Shaping a nanobody against YfiR

A protein surface that mixes oily and charged side chains poses an awkward chemical problem: a binder must cover the oily parts without stranding charges away from water. The largely helical site considered here, on the Bacillus subtilis transcriptional regulator YfiR, was such a surface, and the binder was a nanobody of 115 residues. Every structure and binding outcome that follows was predicted by computation, and none came from an assay.

The target sequence was: MSPKVTKEHKDKRQAEILEAAKTVFKRKGFELTTMKDVVEESGFSRGGVYLYFSSTEEMFRRIIETGLDEGLRKLDKSAEHQSVWASISSYLDELTEGLRDVADTLAPVQFEYLVTAWRNEERRQYLEKRYDLFVERFSRLLQKGIDQGEFQPVQPLATIAKFFLNMNDGIIQNALYFDEEKADVSGLAESAKLYLKTVLQADEK

The starting nanobody was: QLQLVESGGGLVQAGGSMRLSCAASRNIPILMIGWHRQAPGKQRELVAKIFFKKKAYADSVKGRFTISRDNTKNTVYLQMNSLKVEDTAVYYCAAIVFSTLQEYWGQGTQVTVSS

Predicted complex (target, then binder):
């Protein structure tokens, strides 16, 4: 059997296990989810699941890594068809709609993982790696905007990227915790746009 | 500082019901709040929690226990129905505060289920 066929079967099986894990995480949260839960949800044997994943935490990390990569690729692809500013602005304009069902996504589970992980050195290192990856990738997108004449930043790109990430996470957190009126997603998204437009000097049509 | 005080524990016969209360000393935004239990000789385990707008339960108590929150009284409840001898434990309330991410624990209340 060729390596390509074997790799494709492994990737498909891993994806199926991770979809089962997502379903359980959404239902039970991170802390209460067990390997037994995922085995039962997936319909595969215990040995079949353990062949690919040793823990629910490994599954969870794979899920959130994939989601981050997909989100950043979406911005990159959007910036191929319109300006970098327009791509970022469109993301923020759509945030209110995108967060209406946020409680039914993995977002609550991600915040559970974050707030329970700060005492764990391995989880802290993982979260630090994710943070660095976002900052690097978003800074690269901002640099593309500079190269194309869209931006003349008045702050370091890494600082802008870090602030944007924290604003985005805070907006999601508000949407999870408060009702729509108190969360004020659209107002906060407009504030994020104002900040970015100002510090990037993103302007002039 | 947040203080959590559990009450409502005691002795109950198998098949019976009991409601635990966890009173918070302050009305502050709580990110997560839940009930843990520790049976003799066992490690403490989470049995029920409220995180954001969702409730979650350990498999061992699902369908028998219900967690609820009364924001007007700053109190979280654990309604325990169809109690089993294996539910015998010290039950602890724990909360993570939204703004600081600090974790607070109550002193615990004993629940004893007799056969």
């Amino acid at each position: 059997m060729s390596p390509k066929v074997t790799k494709e079967h492994k990737d498909k099986r891993q994806a199926e296990i991770l979809e089962a894990a997502k379903t359980v995480f959404k239902r039970k949260g991170f802390e209460l989810t067990t390997m037994k839960d995922v085995v039962e949800e997936s319909g595969f044997s215990r040995g079949g699941v353990y062949l690919y994943f040793s823990s629910t935490e490994e599954m969870f990390r794979r899920i959130i890594e994939t989601g981050l990569d997909e989100g950043l690729r979406k911005l990159d692809k959007s910036a191929e068809h319109q300006s970098v500013w327009a791509s970022i602005s469109s993301y923020l304009d759509e945030l209110t709609e995108g967060l209406r069902d946020v409680a039914d996504t993995l977002a609550p589970v991600q915040f559970e993982y974050l707030v329970t992980a700060w005492r764990n050195e391995e989880r802290r290192q993982y979260l630090e790696k994710r943070y660095d990856l976002f900052v690097e990738r978003f800074s690269r997108l901002l640099q593309k905007g500079i190269d194309q004449g869209e931006f003349q930043p008045v702050q370091p790109l890494a600082t802008i990227a870090k602030f944007f990430l924290n604003m985005n996470d805070g907006i999601i957190q508000n949407a999870l915790y408060f009702d729509e009126e108190k969360a004020d997603v659209s107002g906060l998204a407009e504030s994020a746009k104002l900040y970015l437009k100002t510090v990037l000097q993103a302007d002039e049509k | 500082q947040l203080q959590l005080v559990e009450s409502g524990g005691g002795l109950v016969q198998a098949g019976g019901s009991m409601r635990l209360s966890c009173a918070a000393s302050r009305n502050i935004p709580i990110l997560m709040i839940g009930w843990h239990r520790q049976a003799p000789g066992k490690q403490r385990e989470l049995v029920a929690k409220i995180f954001f707008k969702k409730k979650a339960y350990a498999d061992s108590v699902k369908g028998r226990f219900t967690i609820s929150r009364d924001n007007t009284k700053n109190t979280v409840y654990l309604q325990m129905n169809s109690l089993k001898v294996e539910d015998t434990a010290v039950y602890y309330c724990a909360a993570i505060v939204f703004s600081t991410l600090q974790e607070y624990w109550g002193q615990g209340t004993q629940v004893t289920v007799s056969s």

Residues are numbered sequentially along each chain, with no antibody scheme. In the starting model, the nanobody's first binding loop, CDR1, touched the target's Glu112, Val115 and Tyr177. CDR2 reached from target Lys26 and Lys28 across to Pro108, Leu176 and Tyr177, while CDR3 met target Val115, Arg119, Gln173 and Tyr177. Each mutant was made from, and compared with, the best design up to that point, which I will call the working design.

When L31P was made in CDR1, predicted binding was better. Leucine had rested against target Val115, whereas proline lay against Tyr177, and the binder's Phe98 picked up target Phe111 and Leu176. Proline restricts a loop's backbone and often sits well against aromatic rings, so either property may have helped. The mutation entered the working design.

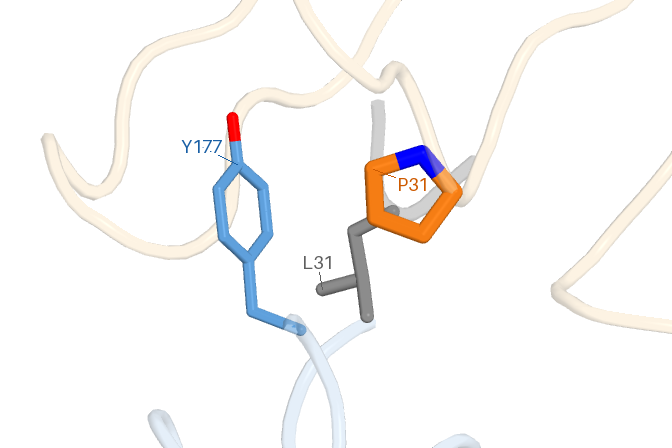
L31P near target Tyr177, with the old binder laid onto the new pose, the old side chain gray, the new one orange and the target's residues blue. Only one of the repeated predictions is pictured each time, with dashes for its possible hydrogen bonds; some don't hold up in repeat predictions, and the text doesn't count them.

With K54Y in CDR2, the modelled complex weakened. Lysine had donated a hydrogen bond to the backbone of target Lys26. Tyrosine bonded instead to the backbone of Ala103 and leaned on Ala103 and Pro108. The pose shifted, and the binder's Pro29 lost target Tyr177, which suggested that the lysine had helped to orient the nanobody. Lys54 stayed.

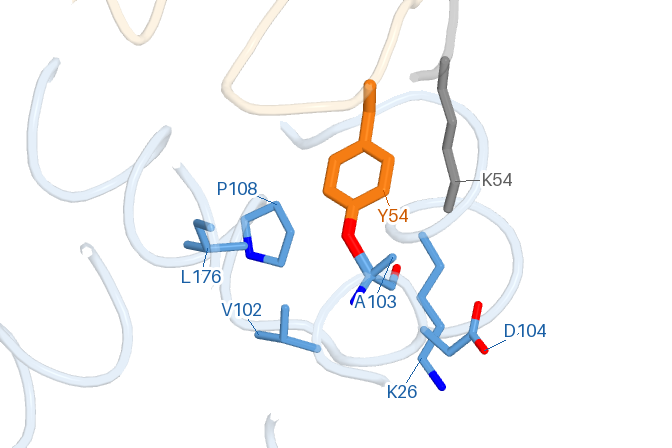
K54Y among target residues including Lys26, Ala103, Asp104 and Pro108.

F52I, also in CDR2, brought no real change in predicted binding. Phenylalanine had touched target Pro108 and Leu176, and the smaller isoleucine kept only Pro108. The neighbouring binder residue, Lys53, gained a contact with target Ala103. A hydrophobic side chain without a ring apparently sufficed, but the working design kept Phe52.

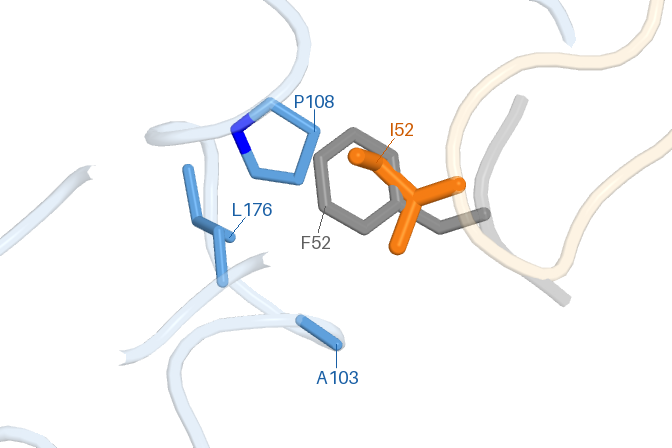
F52I beside target Ala103, Pro108 and Leu176.

With A56V in place in CDR2, the nanobody was expected to bind worse. Alanine had sat against target Lys28, and valine added Leu32, but the binder's Lys49 lost Leu32 and its Phe51 lost Lys28. The branched side chain may have crowded its neighbours, so that its extra contact came at their expense. Alanine was retained.

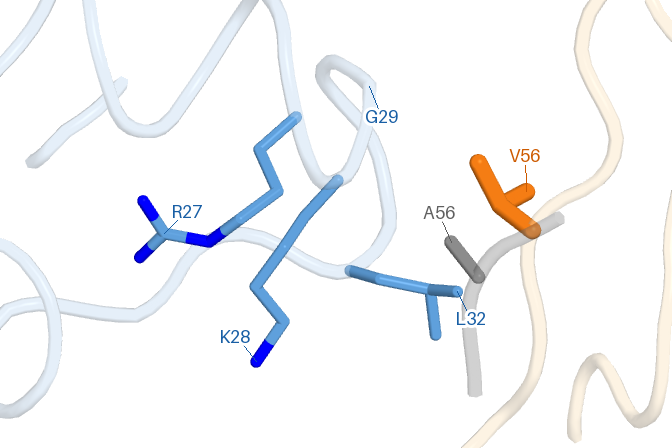
A56V beside target Arg27, Lys28, Gly29 and Leu32.

The K49N mutant was computed to bind about as well as the working design. This CDR2 lysine had touched target Leu32 and formed a salt bridge with Glu112, while asparagine only grazed Leu32. Other contacts may have compensated: the binder's Phe51 reached target Pro108 and Val109, and its Lys53 paired with target Asp104. The mutation was not carried forward.

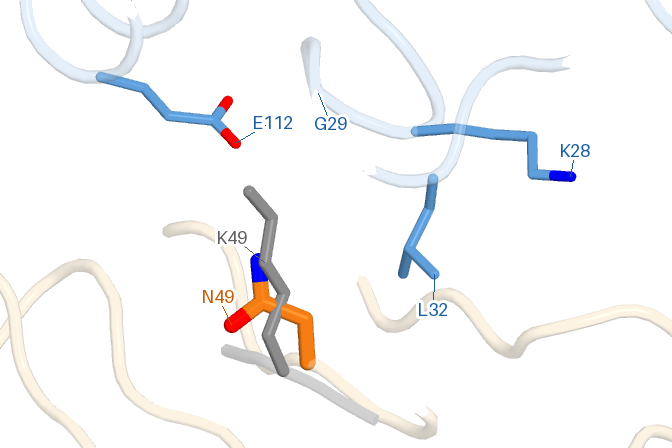
K49N with target Lys28, Gly29, Leu32 and Glu112.

When F51L was made in CDR2, predicted binding improved. Phenylalanine had lain along target Arg27, Lys28 and Gly29, but leucine settled against Pro108 and Glu112. Around it, the binder's Phe52 gained target Phe111 and Tyr177, and its Pro31 gained Phe111. The smaller aliphatic side chain plausibly let both loops sit closer to the target's aromatic rings. F51L joined L31P in the working design.

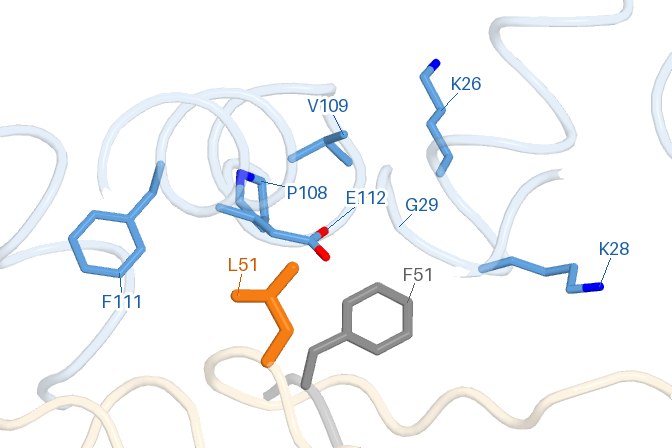
F51L among target residues including Lys28, Gly29, Pro108 and Glu112.

With M32I in CDR1, the modelled complex held about as well as before. Methionine had touched target Glu112, and isoleucine kept that contact while adding Phe111. The binder's Lys49 gained a salt bridge to target Glu31 as its Lys54 lost one to Asp104. These exchanges seemed to balance, and Met32 remained.

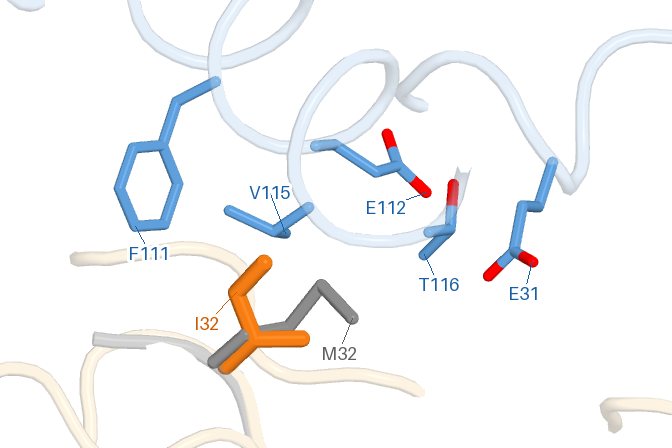
M32I near target residues including Glu31, Phe111, Glu112 and Val115.

L51Y gave a far worse binder in the prediction. Leucine had contacted target Pro108 and Glu112. Tyrosine kept Pro108 but left Glu112, lying against Gly29 and hydrogen bonding to its backbone. Contacts that had arrived with leucine disappeared, as binder Pro31 lost target Phe111 and binder Phe52 lost Tyr177. Both aromatic residues tried at this position thus lay toward Gly29 and fared worse than leucine, perhaps because a ring there disturbed the packing nearby. Leu51 stayed.

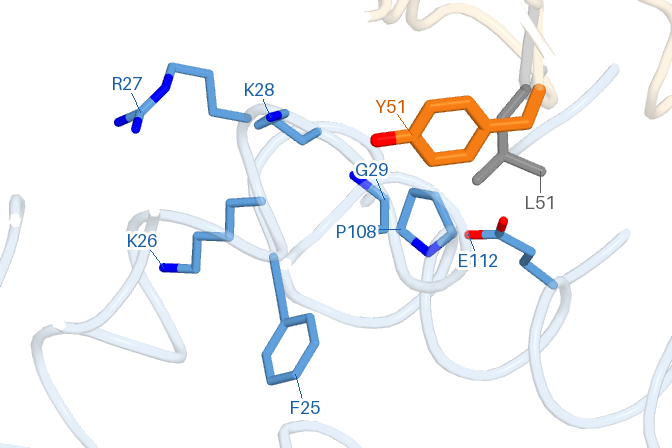
L51Y among target residues including Lys28, Gly29, Pro108 and Glu112.

With P29L and K55P in place together, the nanobody was expected to bind slightly better. In CDR1, Pro29 had touched target Tyr177, and leucine extended that contact to Phe178. In CDR2, position 55 only brushed target Arg27, whether as lysine or proline, and the binder's Lys54 lost a salt bridge to Asp104. Wider coverage of the aromatic pair was one possible cause and a stiffer CDR2 another, but neither mutation was tested alone. Both were carried forward.

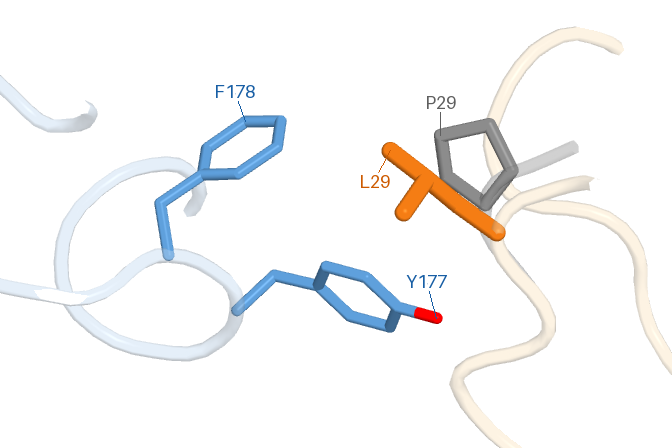
P29L beside target Tyr177 and Phe178.

The double mutant M32P and F98R was computed to bind far more weakly than the working design. Met32 in CDR1 had rested on target Glu112, and Phe98 in CDR3 on Gln173. The mutant could not be placed reliably on the target, so it offered no new contacts to interpret. Proline might have distorted CDR1, or arginine might have brought a charge where it was poorly tolerated, but the effects could not be separated. Neither was kept.

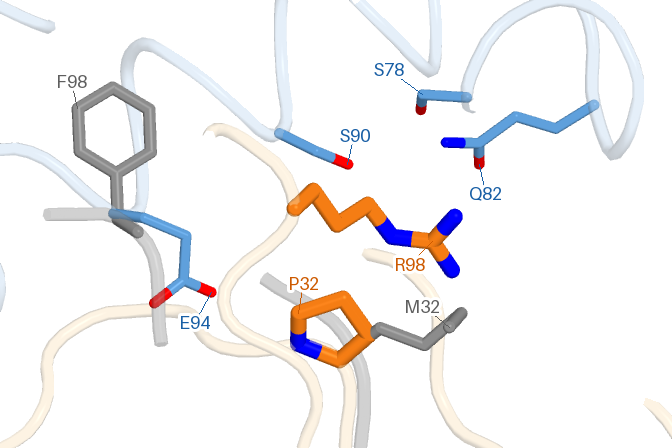
F98R and M32P, with the old binder laid onto the new pose and target Ser78, Gln82, Ser90 and Glu94 drawn.

When L29I and P31V were made together in CDR1, predicted binding was poorer. Position 29 still touched target Tyr177 and Phe178, position 31 still touched Phe111 and Tyr177, and the binder's Lys53 even gained a salt bridge to target Asp179. The contacts therefore did not explain the result. Both new side chains branch close to the backbone, which may have suited the loop less well, and the pair was dropped.

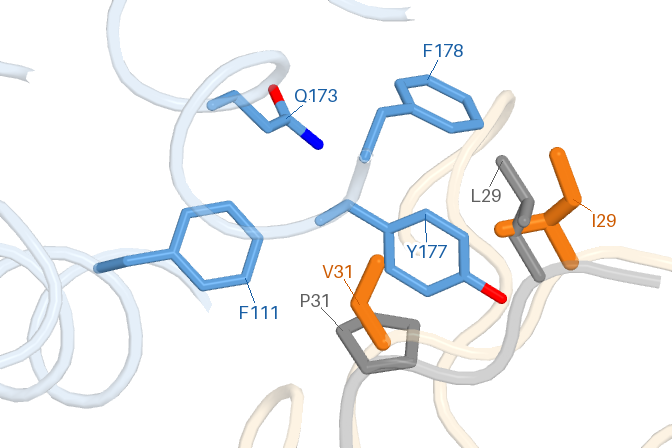
P31V and L29I with target Phe111, Gln173, Tyr177 and Phe178.

With L29Y alone, the modelled complex was about as strong as before. Like leucine, tyrosine lay against target Tyr177 and Phe178, and it added a hydrogen bond to the backbone of Tyr177. Such a bond replaces bonds to water, which may be why it brought no clear gain. Leu29 remained.

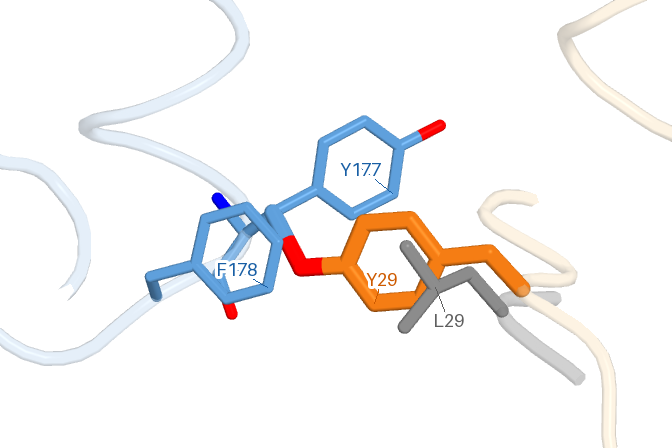
L29Y beside target Tyr177 and Phe178.

I96F, in CDR3, left predicted binding essentially unchanged. Isoleucine had touched target Val115, and phenylalanine reached both Val115 and Phe111. However, the binder's Leu101 lost those same two residues, so the larger ring seemed merely to take over its neighbour's job. The working design kept Ile96.

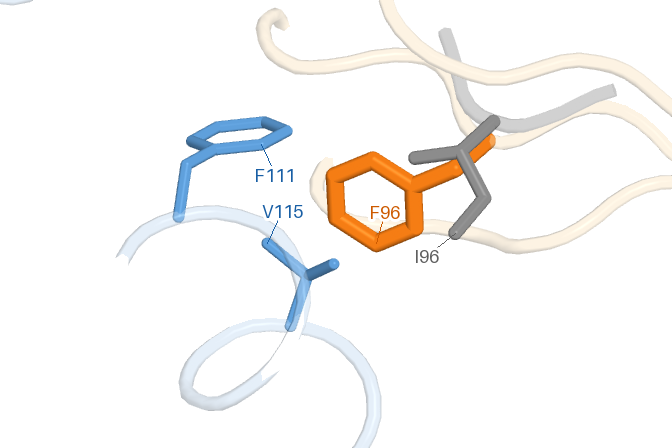
I96F beside target Phe111 and Val115.

With E103Y in place in CDR3, the nanobody was expected to bind about the same. Glutamate had lain against target Trp118 and formed a salt bridge with Arg119. Tyrosine gave up both for a hydrogen bond to target Glu31, while the binder's Phe98 gained Phe111. The salt bridge appeared replaceable, but the mutation offered no advantage and was not adopted.

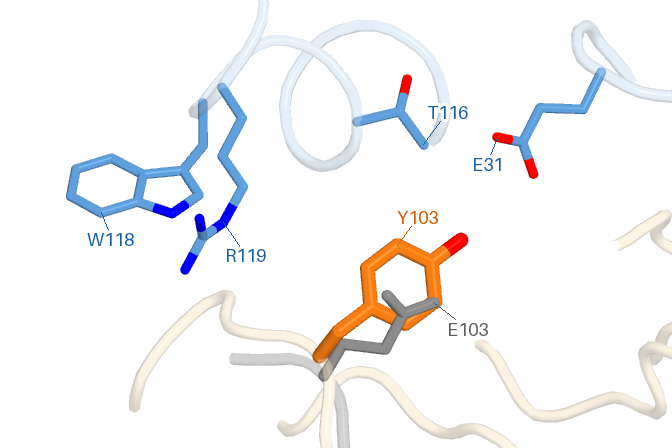
E103Y with target Glu31, Thr116, Trp118 and Arg119.

The mutant combining L29Y and A56R was computed to be a weaker binder than the working design. Tyr29 kept target Tyr177 but traded Phe178 for Gln173, bonding to its backbone. Arg56 kept alanine's contact with target Lys28 and added a hydrogen bond to the backbone of Lys26. Meanwhile the binder's Pro31 lost both Phe111 and Tyr177. Since L29Y alone had been neutral, the arginine was the likelier cause, by itself or in combination. That fitted the earlier result with valine, and a positive charge near the target's lysines may have added to the cost of bulk. Neither mutation was kept.

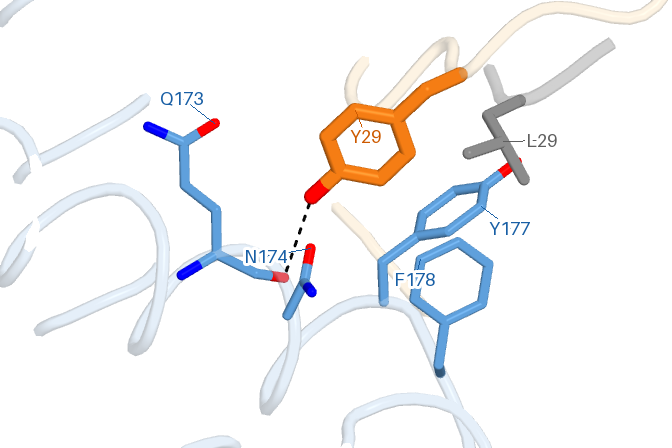
L29Y with target Gln173, Asn174, Tyr177 and Phe178.

The best design overall carried P29L, L31P, F51L and K55P. It was predicted to bind far better than the starting nanobody, although its modelled interface was only moderately confident.

Its sequence was: QLQLVESGGGLVQAGGSMRLSCAASRNILIPMIGWHRQAPGKQRELVAKILFKKPAYADSVKGRFTISRDNTKNTVYLQMNSLKVEDTAVYYCAAIVFSTLQEYWGQGTQVTVSS

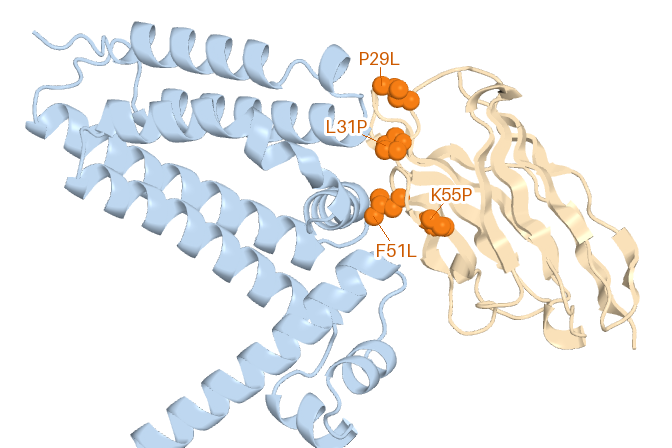
The whole final complex, with the target pale blue, the binder pale orange and the side chains that differ from the start as orange spheres.

What, then, did this target want from a binder? The predictions favored close hydrophobic coverage of its Pro108, Phe111, Tyr177 and Phe178 by CDR1 and CDR2. On the nanobody, the clearest preferences were for proline at 31 and leucine at 51. Leucine or tyrosine served at 29, phenylalanine or isoleucine at 52 and 96, and methionine or isoleucine at 32, while the backbone of Ile30 bonded to target Tyr177. Facing the target's basic stretch from Lys26 to Lys28, the models preferred a small alanine at binder position 56, and at 54 a lysine able to reach the target's backbone.

The salt bridges from binder positions 49 and 103 could each be traded away at little predicted cost. The predictions argued against an aromatic ring at 51, tyrosine at 54 and added bulk at 56, and against pairing L29I with P31V or, especially, M32P with F98R. Added hydrogen bonds and larger side chains were no guarantee of better predicted binding, and were best judged by what happened to the contacts around them.